# Side-chain changes in a minibinder against a DUF523 protein

The starting design was a helical minibinder of 90 residues that lay against a bacterial DUF523 domain-containing protein, using its first two helices and the loop between them. Every structure and outcome described here was computed, and none comes from a binding measurement.

Target sequence: MKTYLISACLVGLCTRYDNQCKKSAACMELLQDAIWIPVCPEQLGGLATPRSRADIVGGDGSDVLAGKAQVLTATGVDITEAFIKGAYQVLSILQQQNIDGIFFKAKSPSCGVVKKLGVTAALLQQHGYQPQEF

Starting binder: NLKKTKRKVELYLKQFEVMLKTAKLIVQMFKDDKKLYEQYKQSKDELKKALNDFKKAAKELPEEGYAKLLKIMEKDYDDFLKEMYSIPKN

In silico complex, binder last:
């Protein structure tokens, strides 16, 4: 029996900045006989739903953790502290459970891996975890 | 068929156990930061969903052992709600 930590929107929770609920059919197929823990790093950092769209400016998630980049909303509000806090809350949950894998939402400033490393994804990689992107 | 139902019941029990541990962590995070209200509220809803999924699957089984397990899960849920509601929201 496998347990996965997963971006909440992938399992249909309405945690996106735009309050939309969008499941990943591919991800749900992988989870048929598995246990999963849904997380939203941005909510765990204290951000509301709905909320302004945000992007990393000046680098990727590793650069944010190093103090070299920021997370800004479309209106220029700096929410870097919330993103970093959310990343550490996800790490805390992960370290206190027996997790066999991590499924993250692609193109998220928190969870993205392939094109632009998100803040939470970067923190987990620094601690030896390998999030898989959907 | 009975084998599939027993497997579902086991999965939902373990989902409940994992979600209860996670919900307790989120309650502690909320004590430290009241901005986490949405996660605090969602953790209750997710835990209740896991309990209800177990109930539905277990009704298809004739075994009395699941009735005892359901009572334990309901007590754990109620104890979590008492802890949750003991925390000021302001």
């Amino acid at each position: 029996m496998k347990t996965y930590l997963i971006s909440a929107c992938l399992v249909g929770l309405c945690t996106r900045y735009d309050n939309q609920c969008k499941k990943s059919a591919a991800c749900m197929e992988l989870l048929q006989d598995a246990i999963w823990i849904p997380v939203c790093p941005e909510q765990l950092g204290g951000l509301a739903t709905p909320r302004s769209r945000a992007d990393i400016v000046g680098g990727d998630g590793s650069d944010v953790l190093a103090g070299k980049a920021q997370v800004l909303t479309a209106t220029g509000v700096d929410i870097t502290e919330a993103f970093i806090k959310g990343a550490y809350q996800v790490l805390s949950i992960l370290q206190q459970q027996n997790i066999d894998g991590i499924f993250f939402k692609a193109k998220s400033p928190s969870c993205g891996v392939v094109k632009k490393l998100g803040v939470t994804a970067a923190l987990l990689q620094q601690h030896g975890y390998q999030p898989q992107e959907f | 068929n009975l084998k599939k139902t027993k497997r579902k019941v086991e999965l939902y029990l373990k989902q409940f156990e994992v979600m209860l541990k996670t919900a307790k962590l989120i309650v502690q995070m909320f004590k430290d930061d009241k901005k986490l209200y949405e996660q605090y509220k969602q953790s209750k809803d997710e835990l209740k969903k896991a309990l209800n999924d177990f109930k539905k699957a277990a009704k298809e089984l004739p075994e009395e052992g699941y009735a005892k397990l359901l009572k334990i899960m309901e007590k754990d849920y109620d104890d979590f709600l008492k802890e949750m509601y003991s925390i000021p929201k302001n």

Helix 1 supplied most of the interface. Its L11, K14, Q15, V18, M19 and T22 followed the target strand from I35 to P38, while K21, L25 and M29 met the target's largely helical stretch from Q89 to Q97. The binder's loop reached target K85, L44 and G46, and helix 2 rested on target Q43, L44 and L13. Each step modified the best design so far, called the parent.

## Step 1: L11Q and K21N

With L11Q and K21N, the design ranked level with the parent, which was retained. Binder Q11 traded packing against target I35 for hydrogen bonds to the backbone of Q32 and A34. The shorter N21 lost lysine's hydrogen bond to the target Q96 backbone and only grazed Q97. Gains and losses may have cancelled.

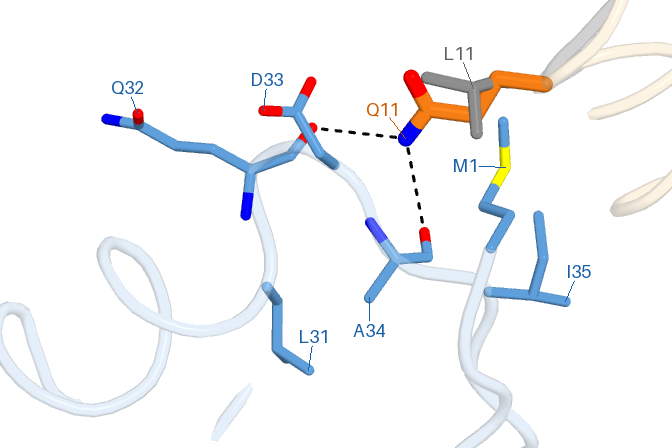
L11Q beside target M1 and L31 to I35, with the old side chain gray, the new one orange and target residues blue. Dashes in these pictures mark polar contacts in a single prediction; the text goes by what most predictions agree on, which may be fewer bonds.

## Step 2: L11M

L11M came out behind in the prediction. Methionine kept leucine's contacts with target M1 and D33 but lost I35. Glutamine had also left I35, but methionine offered no hydrogen bonds in exchange, which may explain the cost.

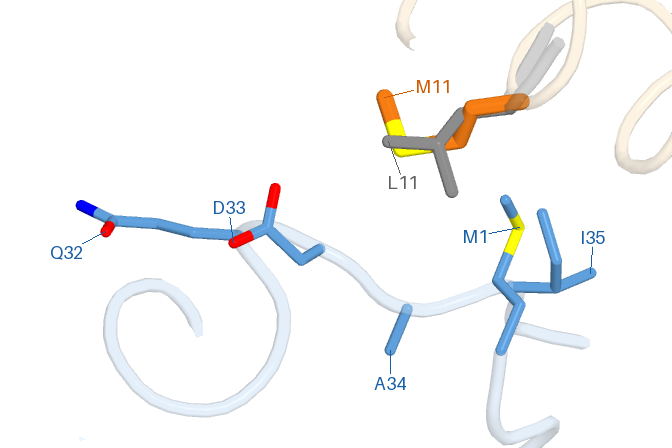
L11M with target M1 and Q32 to I35.

## Step 3: M19V

Predicted affinity decreased with M19V. Methionine had reached from helix 1 to target P38, whereas valine found no lasting partner, presumably being too short. New packing of binder T22 on target I93 and binder E46 on P38 did not make up the difference.

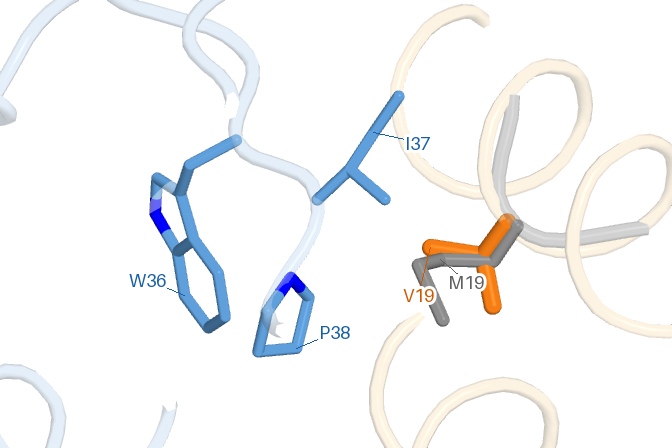
M19V with target W36, I37 and P38.

## Step 4: R7Y

R7Y left the ranking essentially unchanged and was not kept. Early in helix 1, arginine had merely brushed target D33. Tyrosine lay against target M1 and D33 and hydrogen-bonded to the latter's backbone, while binder K8 gained a salt bridge to the same aspartate. The contacts do not explain why this brought no benefit.

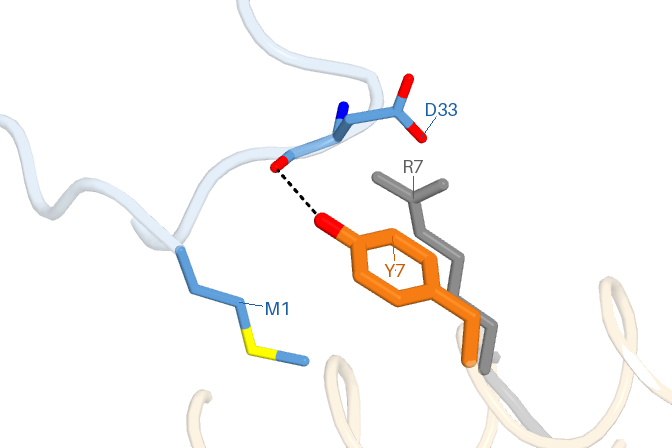
R7Y near target M1 and D33.

## Step 5: Q15E

The calculation disfavored Q15E. Glutamate stayed against target I35 but lost the hydrogen bond to the W36 backbone, plausibly because a carboxylate cannot donate one as an amide can. Binder M19 gained target I37, while binder T22 and E46 lost I37 and L13, respectively.

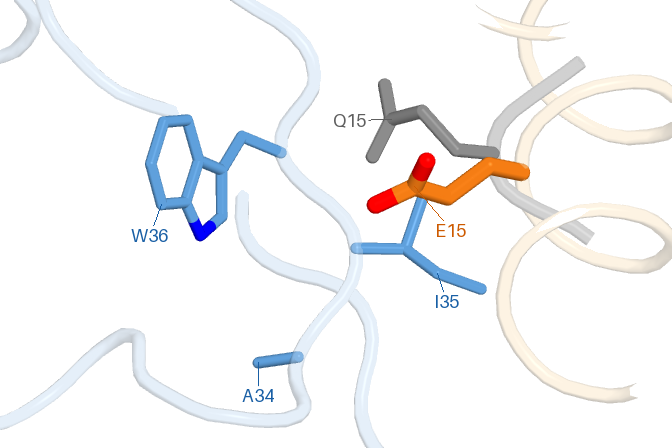
Q15E alongside target A34, I35 and W36.

## Step 6: Q42K

Q42K, in helix 2, ranked lower than the parent. Glutamine had rested on L13 in a target loop, but lysine only skimmed target C14 and Q43. A charged side chain may be a poorer neighbor for that leucine.

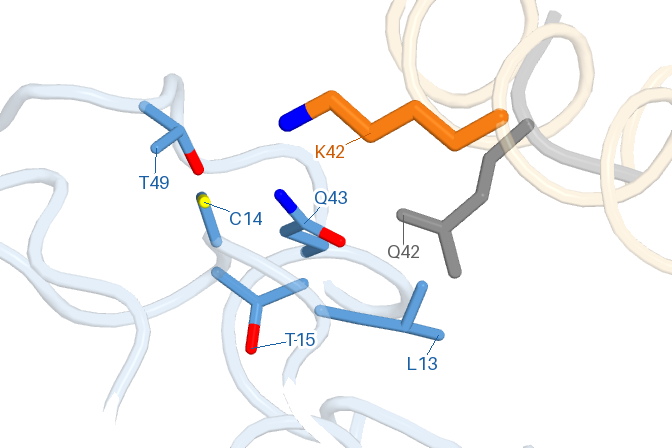
Q42K among target L13, C14, T15, Q43 and T49.

## Step 7: Q15H and M29V

The modelled interface deteriorated when Q15H and M29V were combined. Histidine preserved the contact with target I35 and the hydrogen bond to the W36 backbone, adding packing against W36. Valine kept target Q89 but no longer reached I93. Binder E46 gained W36, while binder D33 and L36 lost their packing on target K85 and L44. The losses near the loop are a plausible cause, though neither change was tested alone.

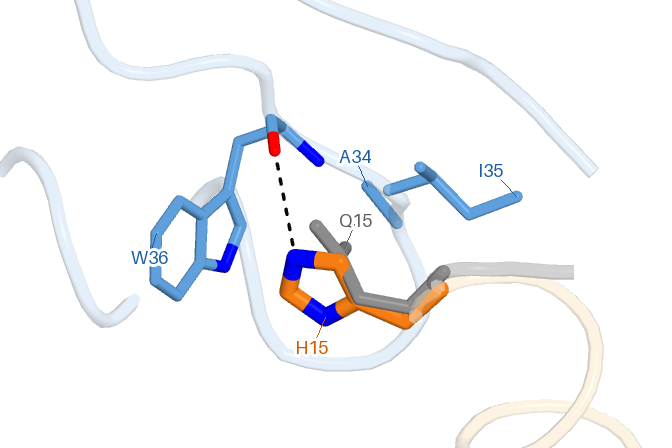
Q15H alongside target A34, I35 and W36.

## Step 8: Q15Y

Q15Y came out about even, so the parent stayed. Tyrosine retained target I35 without the W36 hydrogen bond, and binder M19, Q39 and E46 lost target P38, L44 and L13, respectively. These losses leave the tie unexplained, but it suggests that the hydrogen bond was dispensable here and that glutamate's charge contributed to the earlier setback.

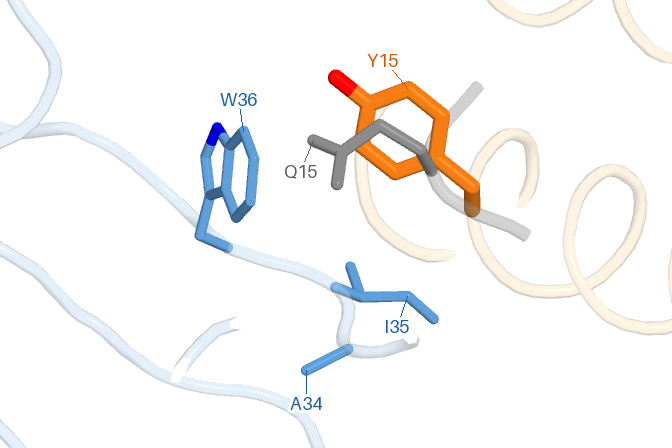
Q15Y alongside target A34, I35 and W36.

## Step 9: L25I

Predicted affinity increased with L25I, and this design became the parent. Leucine had touched I93 and Q96 on the target helix, whereas isoleucine touched only Q96. The branched shape may have fitted better, but the contacts alone do not account for the gain.

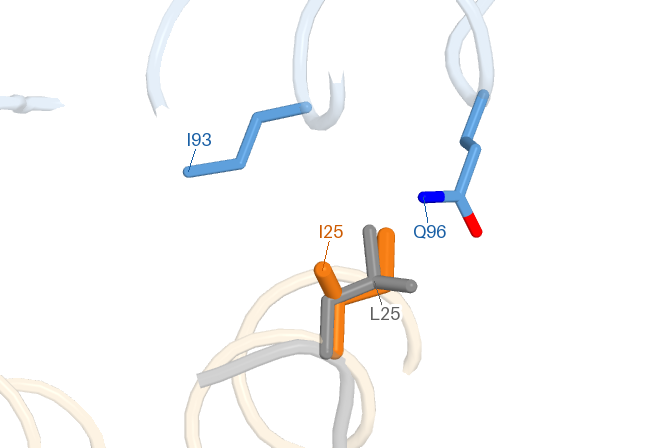
L25I facing target I93 and Q96.

## Step 10: D76E

D76E made no appreciable difference to the prediction and was dropped. Neither acid, on helix 3, held a steady contact with the target. Binder Q42 slipped off target L13 without evident cost, so that contact may not be the whole explanation for Q42K.

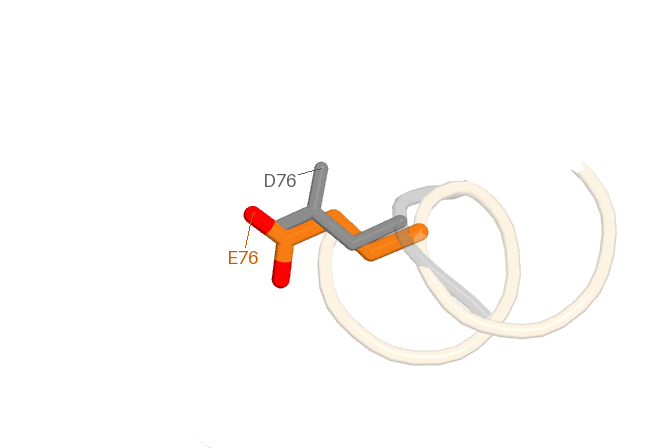
D76E, with no target residue near enough to draw.

## Step 11: K35Y

The loop change K35Y was disfavored by the calculation. Both side chains lay against target G46. Binder I26 gained target L44, but binder D33 and L36 lost packing on target K85 and G45, suggesting that the bulky ring unsettled its neighbors.

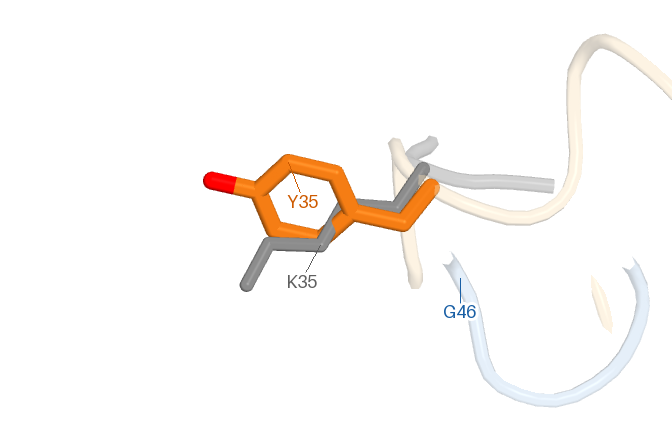
K35Y next to target G46.

## Step 12: K21L and Q39R

Together, K21L and Q39R came out far behind in the prediction. Leucine kept target Q97, but its side chain could not hydrogen-bond to the Q96 backbone. Arginine left target L44 for glancing contacts with G46, L47 and A48. Binder I25 gained target I93, yet binder K35, L36 and Q42 lost G46, G45 and L13. With both helices affected, the blame cannot be assigned to either change.

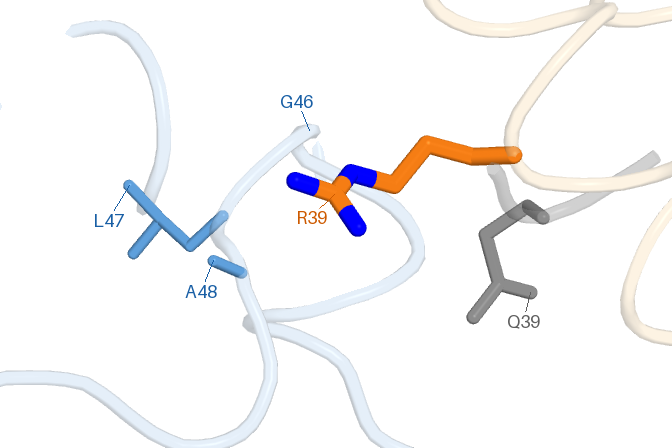
Q39R near target G46, L47 and A48, with the old binder superposed on the new pose.

## Step 13: I25L and Q39M

The design carrying I25L and Q39M ranked lower. The restored leucine still met target Q96, methionine added target Q43 to the L44 contact, and binder L36 lost target G45. Undoing the favorable L25I probably contributed, leaving methionine's own effect uncertain.

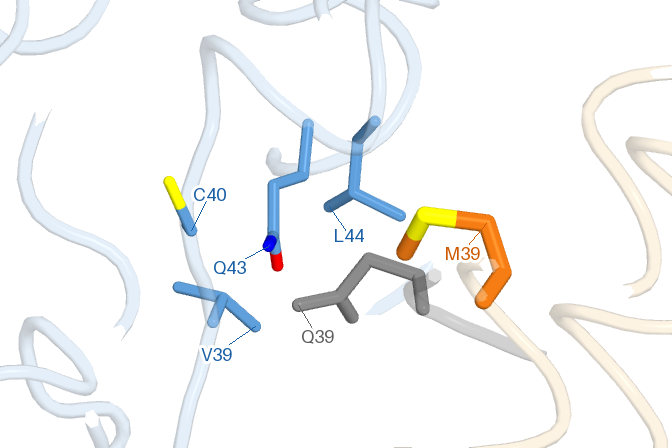
Q39M with target V39, C40, Q43 and L44.

## Step 14: V18I and D33E

Predicted affinity decreased sharply with V18I and D33E. Isoleucine kept valine's contacts with target I35 and I37 and its backbone hydrogen bond to Q97, adding packing on T3 and Q97. Binder E33 preserved the salt bridge to target K85, while binder L36 lost target G45. Such modest differences hardly explain the drop, although either larger side chain might have strained a snug fit.

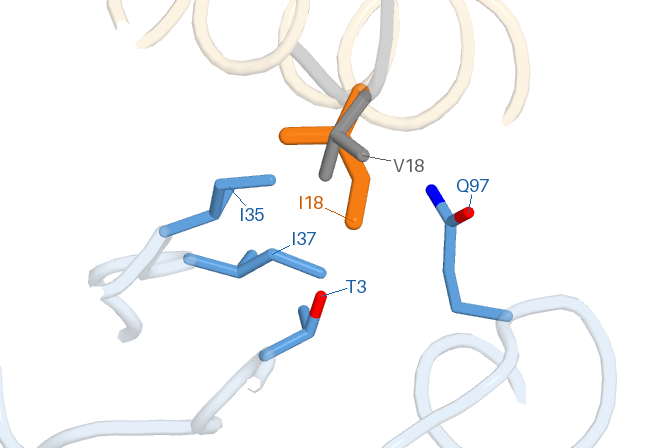
V18I among target T3, I35, I37 and Q97.

## Step 15: Q39T and E46L

The modelled interface improved with Q39T and E46L, and both helix 2 changes were carried forward. Threonine maintained the contact with target L44. Leucine kept target L13 and added P38, although binder L36 and Q42 lost target G45 and L13. Replacing a carboxylate with a hydrocarbon beside leucine and proline is a plausible source of the gain, but threonine's share cannot be separated out.

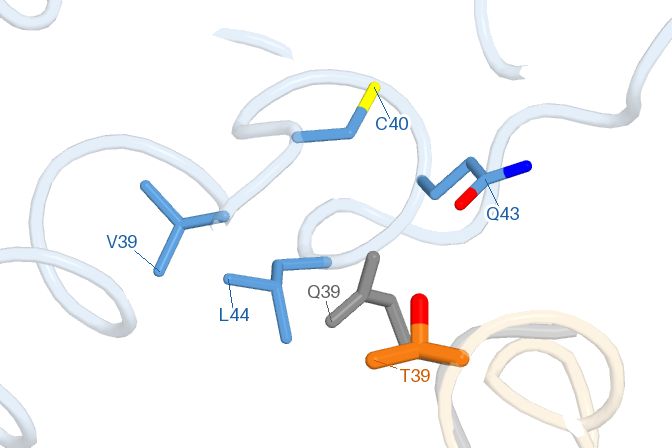
Q39T with target V39, C40, Q43 and L44.

## Step 16: E38D

E38D ranked alongside the new parent and was not adopted. Glutamate had grazed target Q43, and aspartate made similarly faint contact with Q43, A48 and T49, as expected of a helix 2 position at the rim.

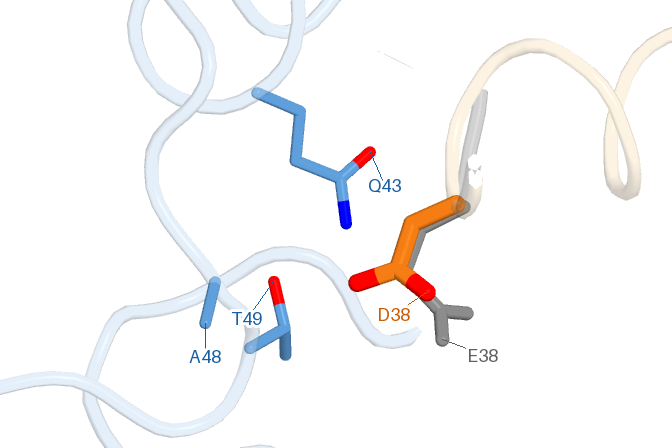
E38D near target Q43, A48 and T49.

## Step 17: K35T and L36G

The calculation disfavored K35T with L36G. Threonine exchanged target G46 for packing on L44 and a hydrogen bond to its backbone, while glycine gave up leucine's packing there. Binder I26 gained target I93, and the backbones of binder D33 and K34 hydrogen-bonded to target K85 and Q89. However, D33 lost its packing and salt bridge with K85. These losses, perhaps with greater loop flexibility, apparently outweighed the new bonds.

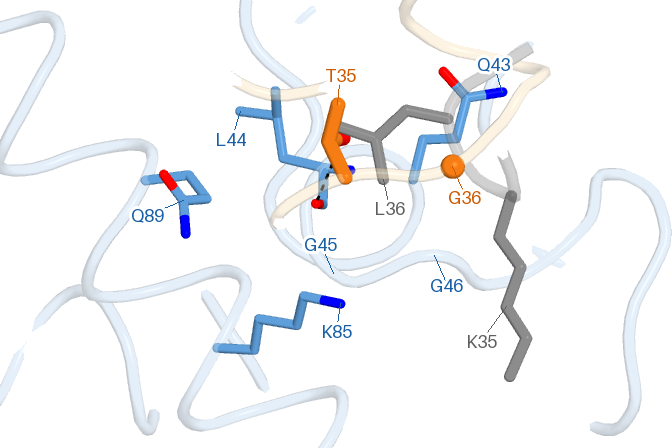
K35T and L36G with target Q43 to G46, K85 and Q89.

## The design with L25I, Q39T and E46L

The best design came from step 15. It ranked far higher than the start, and its interface was predicted with confidence.

Final binder: NLKKTKRKVELYLKQFEVMLKTAKIIVQMFKDDKKLYETYKQSKDLLKKALNDFKKAAKELPEEGYAKLLKIMEKDYDDFLKEMYSIPKN

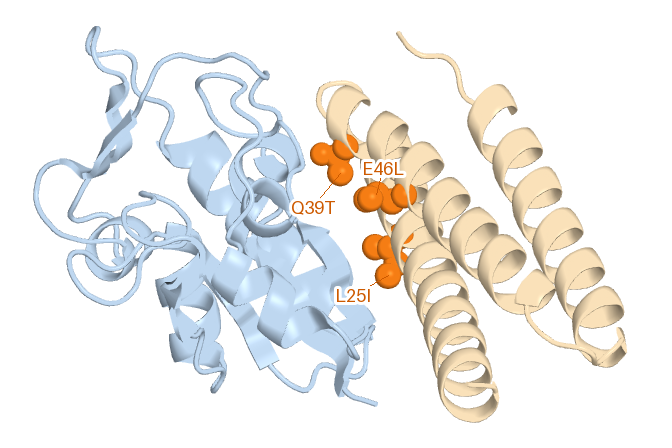
The whole final complex, with the target pale blue, the binder pale orange and the side chains changed by L25I, Q39T and E46L as orange spheres.

## What this target wants

The predictions favor a helix that lays binder L11, V18 and the long M19 along target I35, I37 and P38, with I25 and M29 against the target helix. Binder Q15, K21 and T22 supply hydrogen bonds to target W36, Q96 and Q97, although tyrosine was tolerated at 15. In the loop, the favored arrangement pairs binder D33 with target K85 and puts L36 on target L44. On helix 2, it combines a small T39 against L44 with a hydrophobic L46 over target L13 and P38.

The calculations argue against methionine at binder position 11, glutamate at 15, valine at 19, tyrosine at 35 and lysine at 42, and most strongly against the pairs K21L with Q39R and V18I with D33E. Changes at the peripheral positions 7 and 38 and the distant 76 mattered little. Additional contacts alone were a poor guide to predicted affinity, which seemed to depend more on each side chain's shape and polarity suiting its patch of the target.